# Substitutions in a nanobody directed at a YdhG-like protein

The target was a YdhG-like domain-containing protein from Flavobacterium sp. Sd200.

Target sequence: MKTANQYIASFPENVQQMLQQLREAILQTAPNATEGISYAMPAYKLNGKPLVYFAGYKSHIGFYATPTGHEAFAPELAQYKQGKGSVQFPVNEPLPLDLIKRIVLFRVKENEANTSKSKKAKEEHIFDELSAPAQRALAEHNIVGVTQLSTFTEKEILSMHGIGKSSIPKIMALLNSHGLKFKG

Starting nanobody (numbered sequentially, not by an antibody scheme): QVQLQESGGGLVQAGGSLRLSCAASGSNFDLLFSGWYRQAPGKEREFVATIAFDRDTKYADSVKGRFTISRDNAKNTVYLQMNSLKPEDTAVYYCAVEAIDGGRFTGSRDYWGQGTQVTVSS

Predicted complex (target, then binder):
């Protein structure tokens, strides 16, 4: 399946209707998200990062909005089977579309806040003395400030793709200039 | 950051079996989705199998009944048991996961392995 339309068309008609309702709820709430197929299911990305997913199964529809999205709505999701970042909606019951929209909106706000923090950190030139690969590595890990950086050990930072041994003295100097150091 | 290492590929006769492994390593993360994709020479990468957490599995029609995806959460390792292999299964097999950091990063990220070659001789 290459598209959400092809994916949905592969199901019985009653499940297709439910999947279309879910898809429409996502697109209405996150109009700037890109729709595609990942892990053999409809997948939505915003600002280059995963947002939500859904899938059809024999007796349920799976909805995947990350652990934080599901935790924020835990009381309202308690009636459903859940995993860490997943919930199952039975195909024999109406979808809780208003709840789904609120969960998607929460995920959109999380995604936008993380993007703004990364953009703000870049605009403030916090990591300018680091090499371009090191700056990209920190950005890919959503490290946007020196306090957050100090929660990592030297070994953990060195293990990031794009950070070499020559970056460590520069990162250490940046931490020290703010009264911080590597964890541990 | 999560790094993926595939293993278990190699040369096998048609009708044989292989078990691919994808070990995820890194500090303090949880795997959410895991999957296997493959790319034969001159073709686009195609879906093979996925497992949503350790519960729901899906397979490409071309491998259904022959391949089994599974996951060992204690080892953070995803497996693909490939039985009744055919020459058409010859490809580089890639592991892909979505993972979330246990408290220091925000959000989830997609990770891909570098691939392992599977060659099925007729």
């Amino acid at each position: 399946m290459k598209t959400a339309n092809q994916y949905i068309a592969s199901f019985p008609e009653n499940v297709q209707q439910m999947l279309q309702q879910l898809r429409e709820a996502i697109l209405q709430t996150a109009p700037n998200a890109t729709e595609g197929i990942s892990y053999a299911m409809p997948a939505y990305k915003l600002n280059g990062k995963p947002l939500v997913y859904f899938a059809g199964y024999k007796s349920h529809i799976g909805f995947y909005a990350t652990p934080t999205g599901h935790e924020a709505f835990a009381p309202e999701l308690a009636q459903y089977k859940q995993g860490k970042g997943s919930v199952q909606f039975p195909v024999n019951e109406p979808l809780p579309l208003d709840l789904i929209k609120r969960i998607v909106l929460f995920r959109v706000k999380e995604n936008e806040a993380n993007t703004s923090k990364s953009k703000k950190a870049k605009e403030e030139h916090i990591f300018d003395e680091l090499s371009a690969p090191a700056q990209r590595a920190l950005a890919e890990h959503n490290i946007v400030g020196v306090t957050q950086l100090s929660t990592f050990t030297e070994k953990e930072i060195l293990s990031m793709h794009g950070i070499g041994k020559s970056s460590i003295p520069k990162i250490m100097a940046l931490l020290n200039s703010h009264g911080l150091k590597f964890k541990g | 950051q999560v790094q993926l290492q595939e293993s278990g590929g190699g040369l096998v006769q048609a009708g044989g079996s292989l078990r691919l492994s994808c070990a995820a390593s890194g500090s303090n993360f949880d795997l959410l989705f895991s999957g296997w994709y493959r790319q034969a020479p001159g073709k686009e990468r195609e879906f093979v199998a996925t497992i949503a957490f350790d519960r729901d599995t899906k397979y490409a029609d071309s491998v259904k009944g022959r391949f089994t995806i599974s996951r060992d959460n204690a080892k953070n390792t995803v497996y693909l048991q490939m039985n009744s292999l055919k020459p058409e299964d010859t490809a580089v097999y890639y592991c892909a996961v979505e993972a979330i950091d246990g408290g220091r990063f925000t959000g989830s990220r997609d990770y891909w392995g570098q691939g392992t070659q599977v060659t099925v001789s007729s």

All structures and outcomes below were computed, and none was tested in the laboratory.

Mutant 1. D30W/F33I/F105I was a much poorer predicted binder than the starting design, the first reference. In CDR1, D30 had formed a salt bridge with target K84, and F33 had rested on a hydrophobic patch of target Y39, M41, Y53 and Y64. In CDR3, F105 had lain against target H141 and F152. The mutant could not be placed reliably, leaving the cause open.

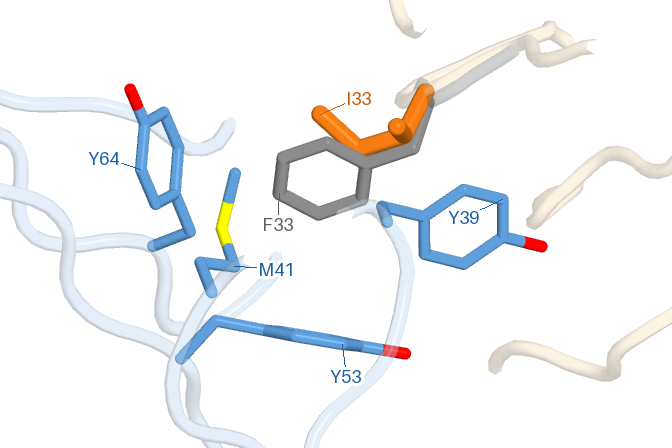
F33I overlaid on the reference pose, with the old side chain gray, the new one orange and target Y39, M41, Y53 and Y64 blue. Dashes in these pictures mark polar contacts in a single prediction; only those that persist from model to model count as bonds in the text.

Mutant 2. With F33W/R104T, predicted affinity was far lower. No dependable binding mode emerged. Tryptophan may have crowded the patch, while threonine could not reproduce the salt bridge from CDR3 residue R104 to target E156.

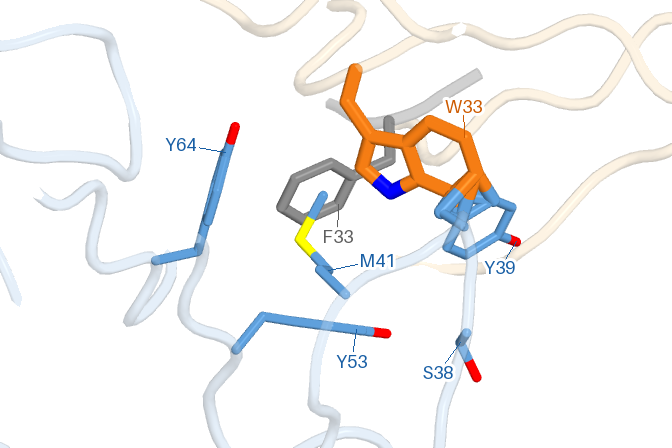
F33W beside target S38, Y39, M41, Y53 and Y64.

Mutant 3. The predicted effect of F33L/R55Y/R104Y was strongly negative. R55, in CDR2, had no stable partner, whereas R104 had also engaged target F152 and the T151 backbone. Although leucine kept position 33 hydrophobic, the complex was too uncertain to interpret.

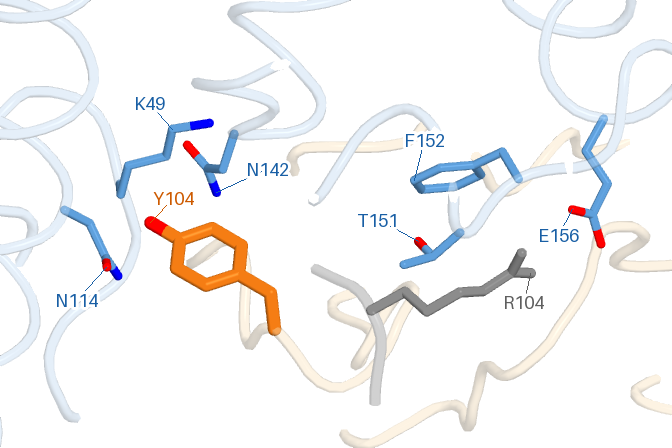
R104Y overlaid on the reference pose, near target N142, T151, F152 and E156.

Mutant 4. R104H/D110N left predicted affinity essentially unchanged, and the reference stood. In a shifted pose, H104 had no lasting contact. N110, in CDR3, kept the hydrogen bond to target Y39 but lost the salt bridge to K45. Binder R109 no longer sat near target K49, and relief of that repulsion may have offset the losses.

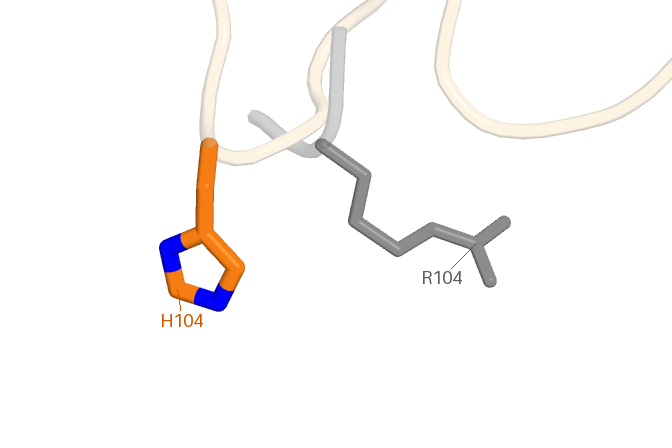
R104H, with the old binder overlaid on the new pose and no target residue close enough to draw.

Mutant 5. S27Q/D30A/A96F gave a poorer predicted binder. S27 (CDR1) and A96 (CDR3) had only grazed target E156 and Y39, respectively. Either larger replacement might have been obstructive, and alanine removed the charge that paired with target K84, but no trustworthy pose distinguished these explanations.

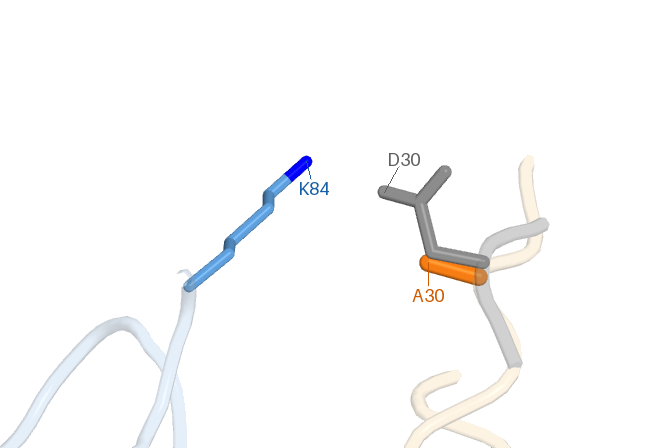
D30A overlaid on the reference pose, beside target K84.

Mutant 6. Predicted affinity was much lower for F33Y/V97R. Tyrosine added a hydroxyl at the hydrophobic patch. V97, in CDR3, had bonded to target Y39 through its backbone, which a long, charged side chain might have disturbed. The mutant's own placement was uncertain.

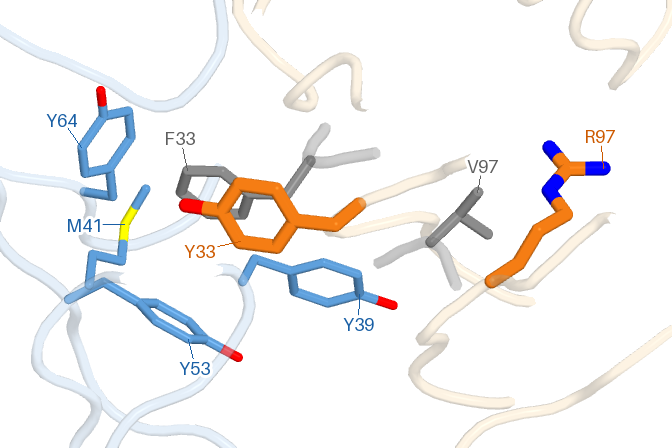
F33Y/V97R with target Y39, M41, Y53 and Y64.

Mutant 7. F53D/G107N/R109E was a far better predicted binder and became the reference. The pose shifted. R109 had faced the like charge of target K49, whereas E109 formed a salt bridge with K45 and hydrogen bonds with S38 and Y39. In CDR2, D53 traded packing on target K84 for a hydrogen bond to S86, and N107 gave CDR3 a new contact with target P50. Added negative charge plausibly suited this lysine-rich surface, although no substitution was tested alone.

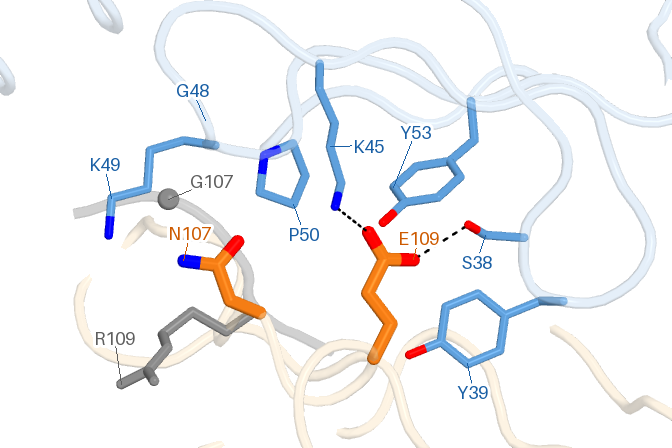
R109E/G107N, with the old binder overlaid on the new pose, near target S38, Y39, K45, K49 and P50.

Mutant 8. F33R/D53K/S108V had a large negative predicted effect. No credible complex was obtained. The substitutions put a charge at the hydrophobic patch, reversed that of the aspartate bonded to target S86, and removed the CDR3 hydroxyl of S108, which had bonded to target Y39. Any of these could have contributed.

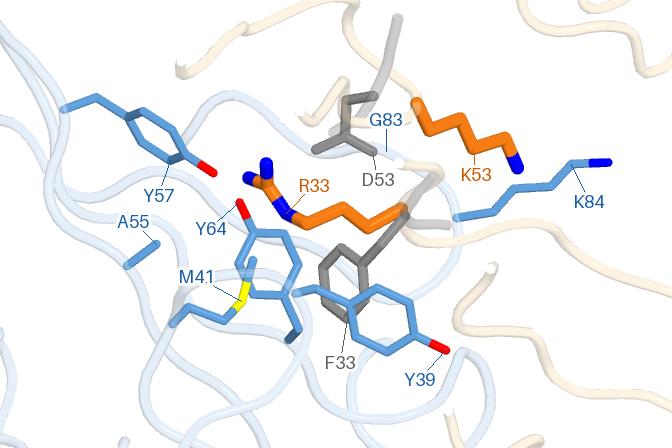
F33R/D53K overlaid on the reference pose, near target Y39, M41, Y64 and K84.

Mutant 9. F33I/I100L had higher predicted affinity, and both substitutions were retained. I33 reached the same four patch residues as phenylalanine, so an aromatic ring was not required. In CDR3, L100 left target P67 and only brushed K84 and G85. Binder D56 gained a hydrogen bond to target Y64, and binder R104 a salt bridge to target E110. The failure of mutant 1 thus probably reflected its other substitutions or its different background.

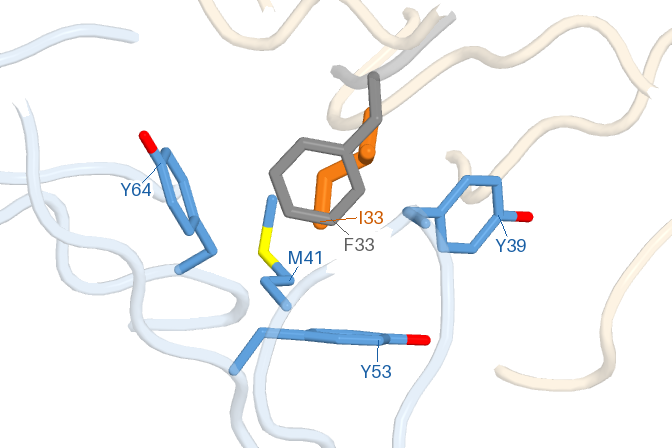
F33I against target Y39, M41, Y53 and Y64.

Mutant 10. I33K/T106G/S108T was a much poorer predicted binder. Its position on the target was unresolved. Neither CDR3 residue, T106 or S108, had held a persistent contact, so a lysine charge in the hydrophobic patch was the likeliest cause, though glycine might also have loosened the loop.

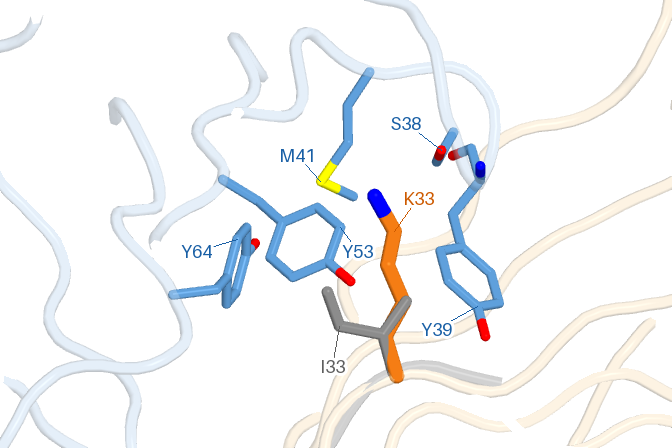
I33K overlaid on the reference pose, among target S38, Y39, M41, Y53 and Y64.

Mutant 11. For D53S/F105L/T106I, the predicted effect was negative. S53 kept the bond to target S86 and added one to the K84 backbone, but lacked a charge. L105 touched target P50 and T66, where phenylalanine had covered P50, A65 and R107, and I106 found no partner. Binder L32 and I33 lost contact with target Y64 and M41, respectively, which may have outweighed the new hydrogen bonds.

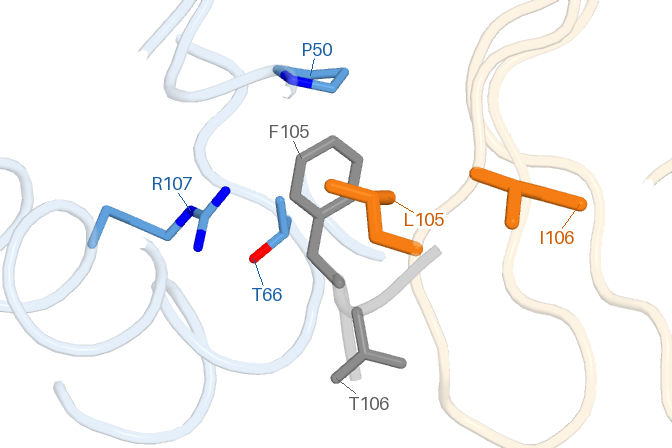
F105L/T106I, with the old binder overlaid on the new pose, near target P50, T66 and R107.

Mutant 12. K58I raised predicted affinity and was carried forward. This CDR2 lysine had bonded to the backbone of target G56 and lain against Y57. Isoleucine gave up the bond but packed on both A40 and Y57, while binder F47 and T50 gained contacts with target Y39. As a lone substitution, it suggested that nonpolar packing was worth more here than the lysine's hydrogen bond.

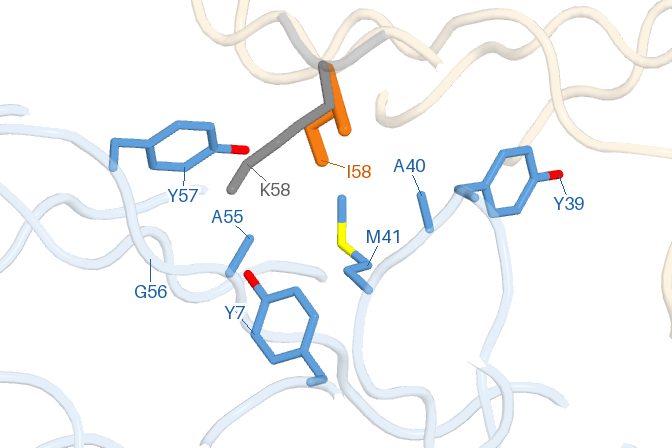
K58I near target Y39, A40, M41, G56 and Y57.

Mutant 13. Predicted affinity was lower with I58N/L100A/D110G. N58 lost target Y57 and scarcely reached A40, and the contacts of binder F47 and T50 with target Y39 lapsed. G110 forfeited the salt bridge to target K45. A100 packed on target P67, apparently too little to compensate.

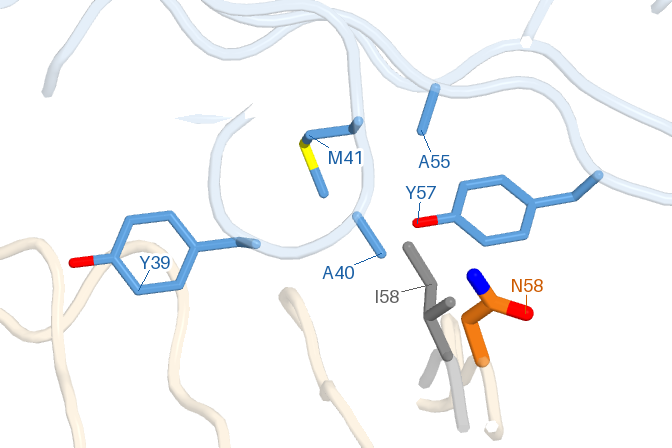
I58N near target Y39, A40, M41, A55 and Y57.

Mutant 14. A52I/F105Y, a better predicted binder, replaced the reference. In CDR2, A52 had touched only target Y64, while the larger I52 also reached M41, probably filling the patch more fully. The pose shifted, and Y105 exchanged packing on target A65 and R107 for a backbone hydrogen bond to N114. Binder D53 gained bonds to the backbone of target K84 and G85. The two substitutions' contributions were not separated.

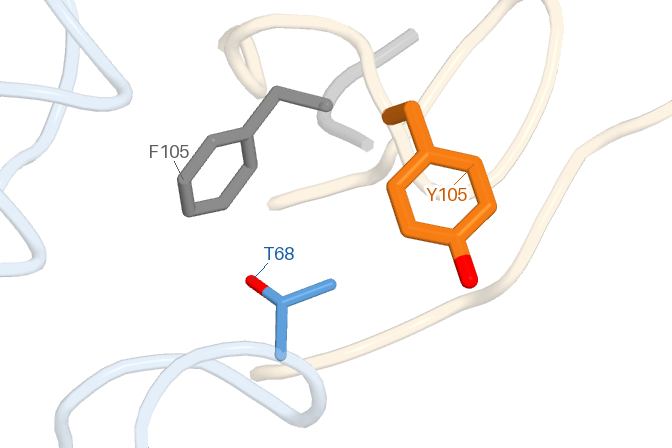
F105Y, with the old binder overlaid on the new pose, beside target T68.

Mutant 15. The predicted effect of I33Q/N107I was negative. Q33 preserved contacts with target Y39, M41 and Y53, though with a polar amide. N107 had by now formed hydrogen bonds with helical target residues N111, N114 and T115, whereas I107 merely packed on K49 and N114. Each replacement seemed mismatched to the polarity of its surroundings.

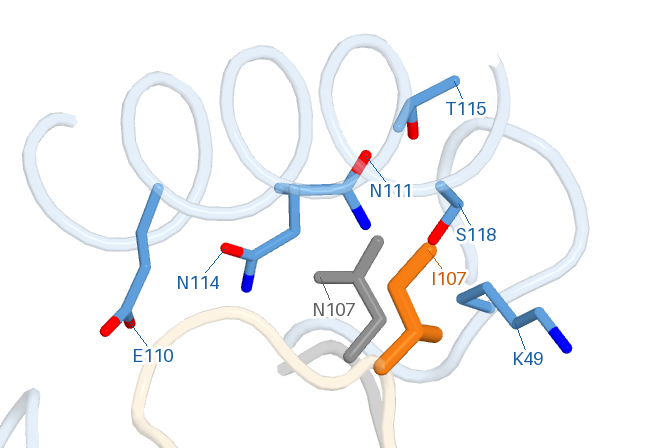
N107I near target K49, N111, N114 and T115.

Mutant 16. S34Y/S108L was a poorer predicted binder, and the reference stayed. Y34, in CDR1, made as little contact with target Y39 as serine had. L108 packed on target P50 and T66, where serine had only skimmed K49 and P50. However, binder T50 and N107 lost their bonds to the backbone of target Y39 and N111, respectively, suggesting that the extra bulk displaced useful contacts.

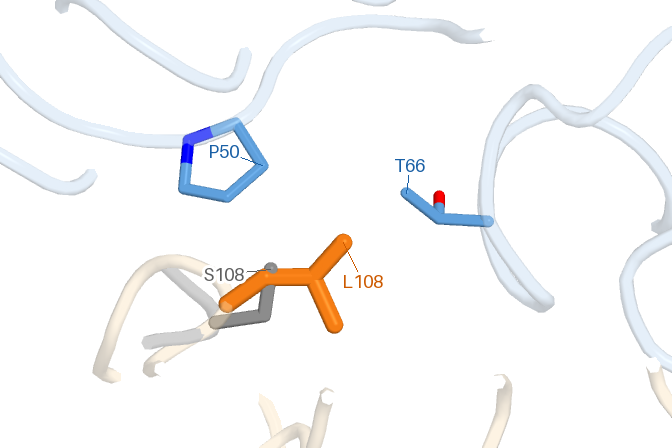
S108L beside target P50 and T66.

The best design was mutant 14, which carried F33I/A52I/F53D/K58I/I100L/F105Y/G107N/R109E. It had a confidently modelled interface and far higher predicted affinity than the starting nanobody.

Final sequence: QVQLQESGGGLVQAGGSLRLSCAASGSNFDLLISGWYRQAPGKEREFVATIIDDRDTIYADSVKGRFTISRDNAKNTVYLQMNSLKPEDTAVYYCAVEALDGGRYTNSEDYWGQGTQVTVSS

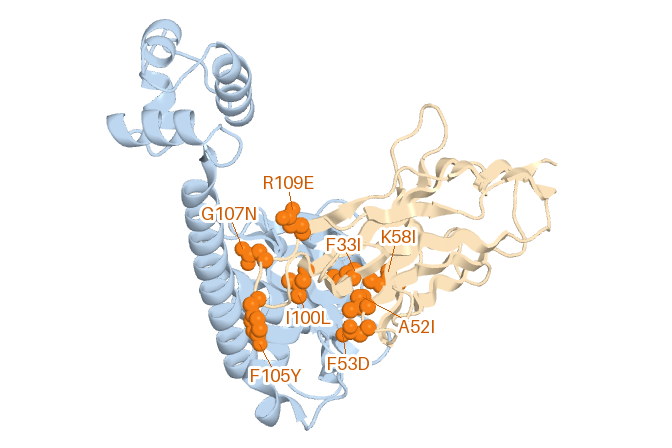
The final complex, with the target pale blue, the binder pale orange and side chains that differ from the start as orange spheres.

Overall, the predictions favored a nonpolar center with polar and acidic edges. Isoleucines at binder positions 33, 52 and 58 together covered target Y39, M41, Y53, Y57 and Y64. Target Y39 was also held by binder Y37, F47, T50, V97 and E98. On one side, binder D53 bonded to target K84, G85 and S86, and binder D56 to target H60, Y64 and Q88. On the other, binder N107 supplied an amide for the target helix at N111 to T115, while binder E109 and D110 paired with target K49 and K45, respectively.

The predictions disfavored charged, polar or larger aromatic residues at binder position 33, positive charge at 53 or 109, polar residues at 58, a nonpolar side chain at 107 and added bulk at 34 or 108. Only position 58 was changed on its own, so the other preferences were inferred from combined substitutions.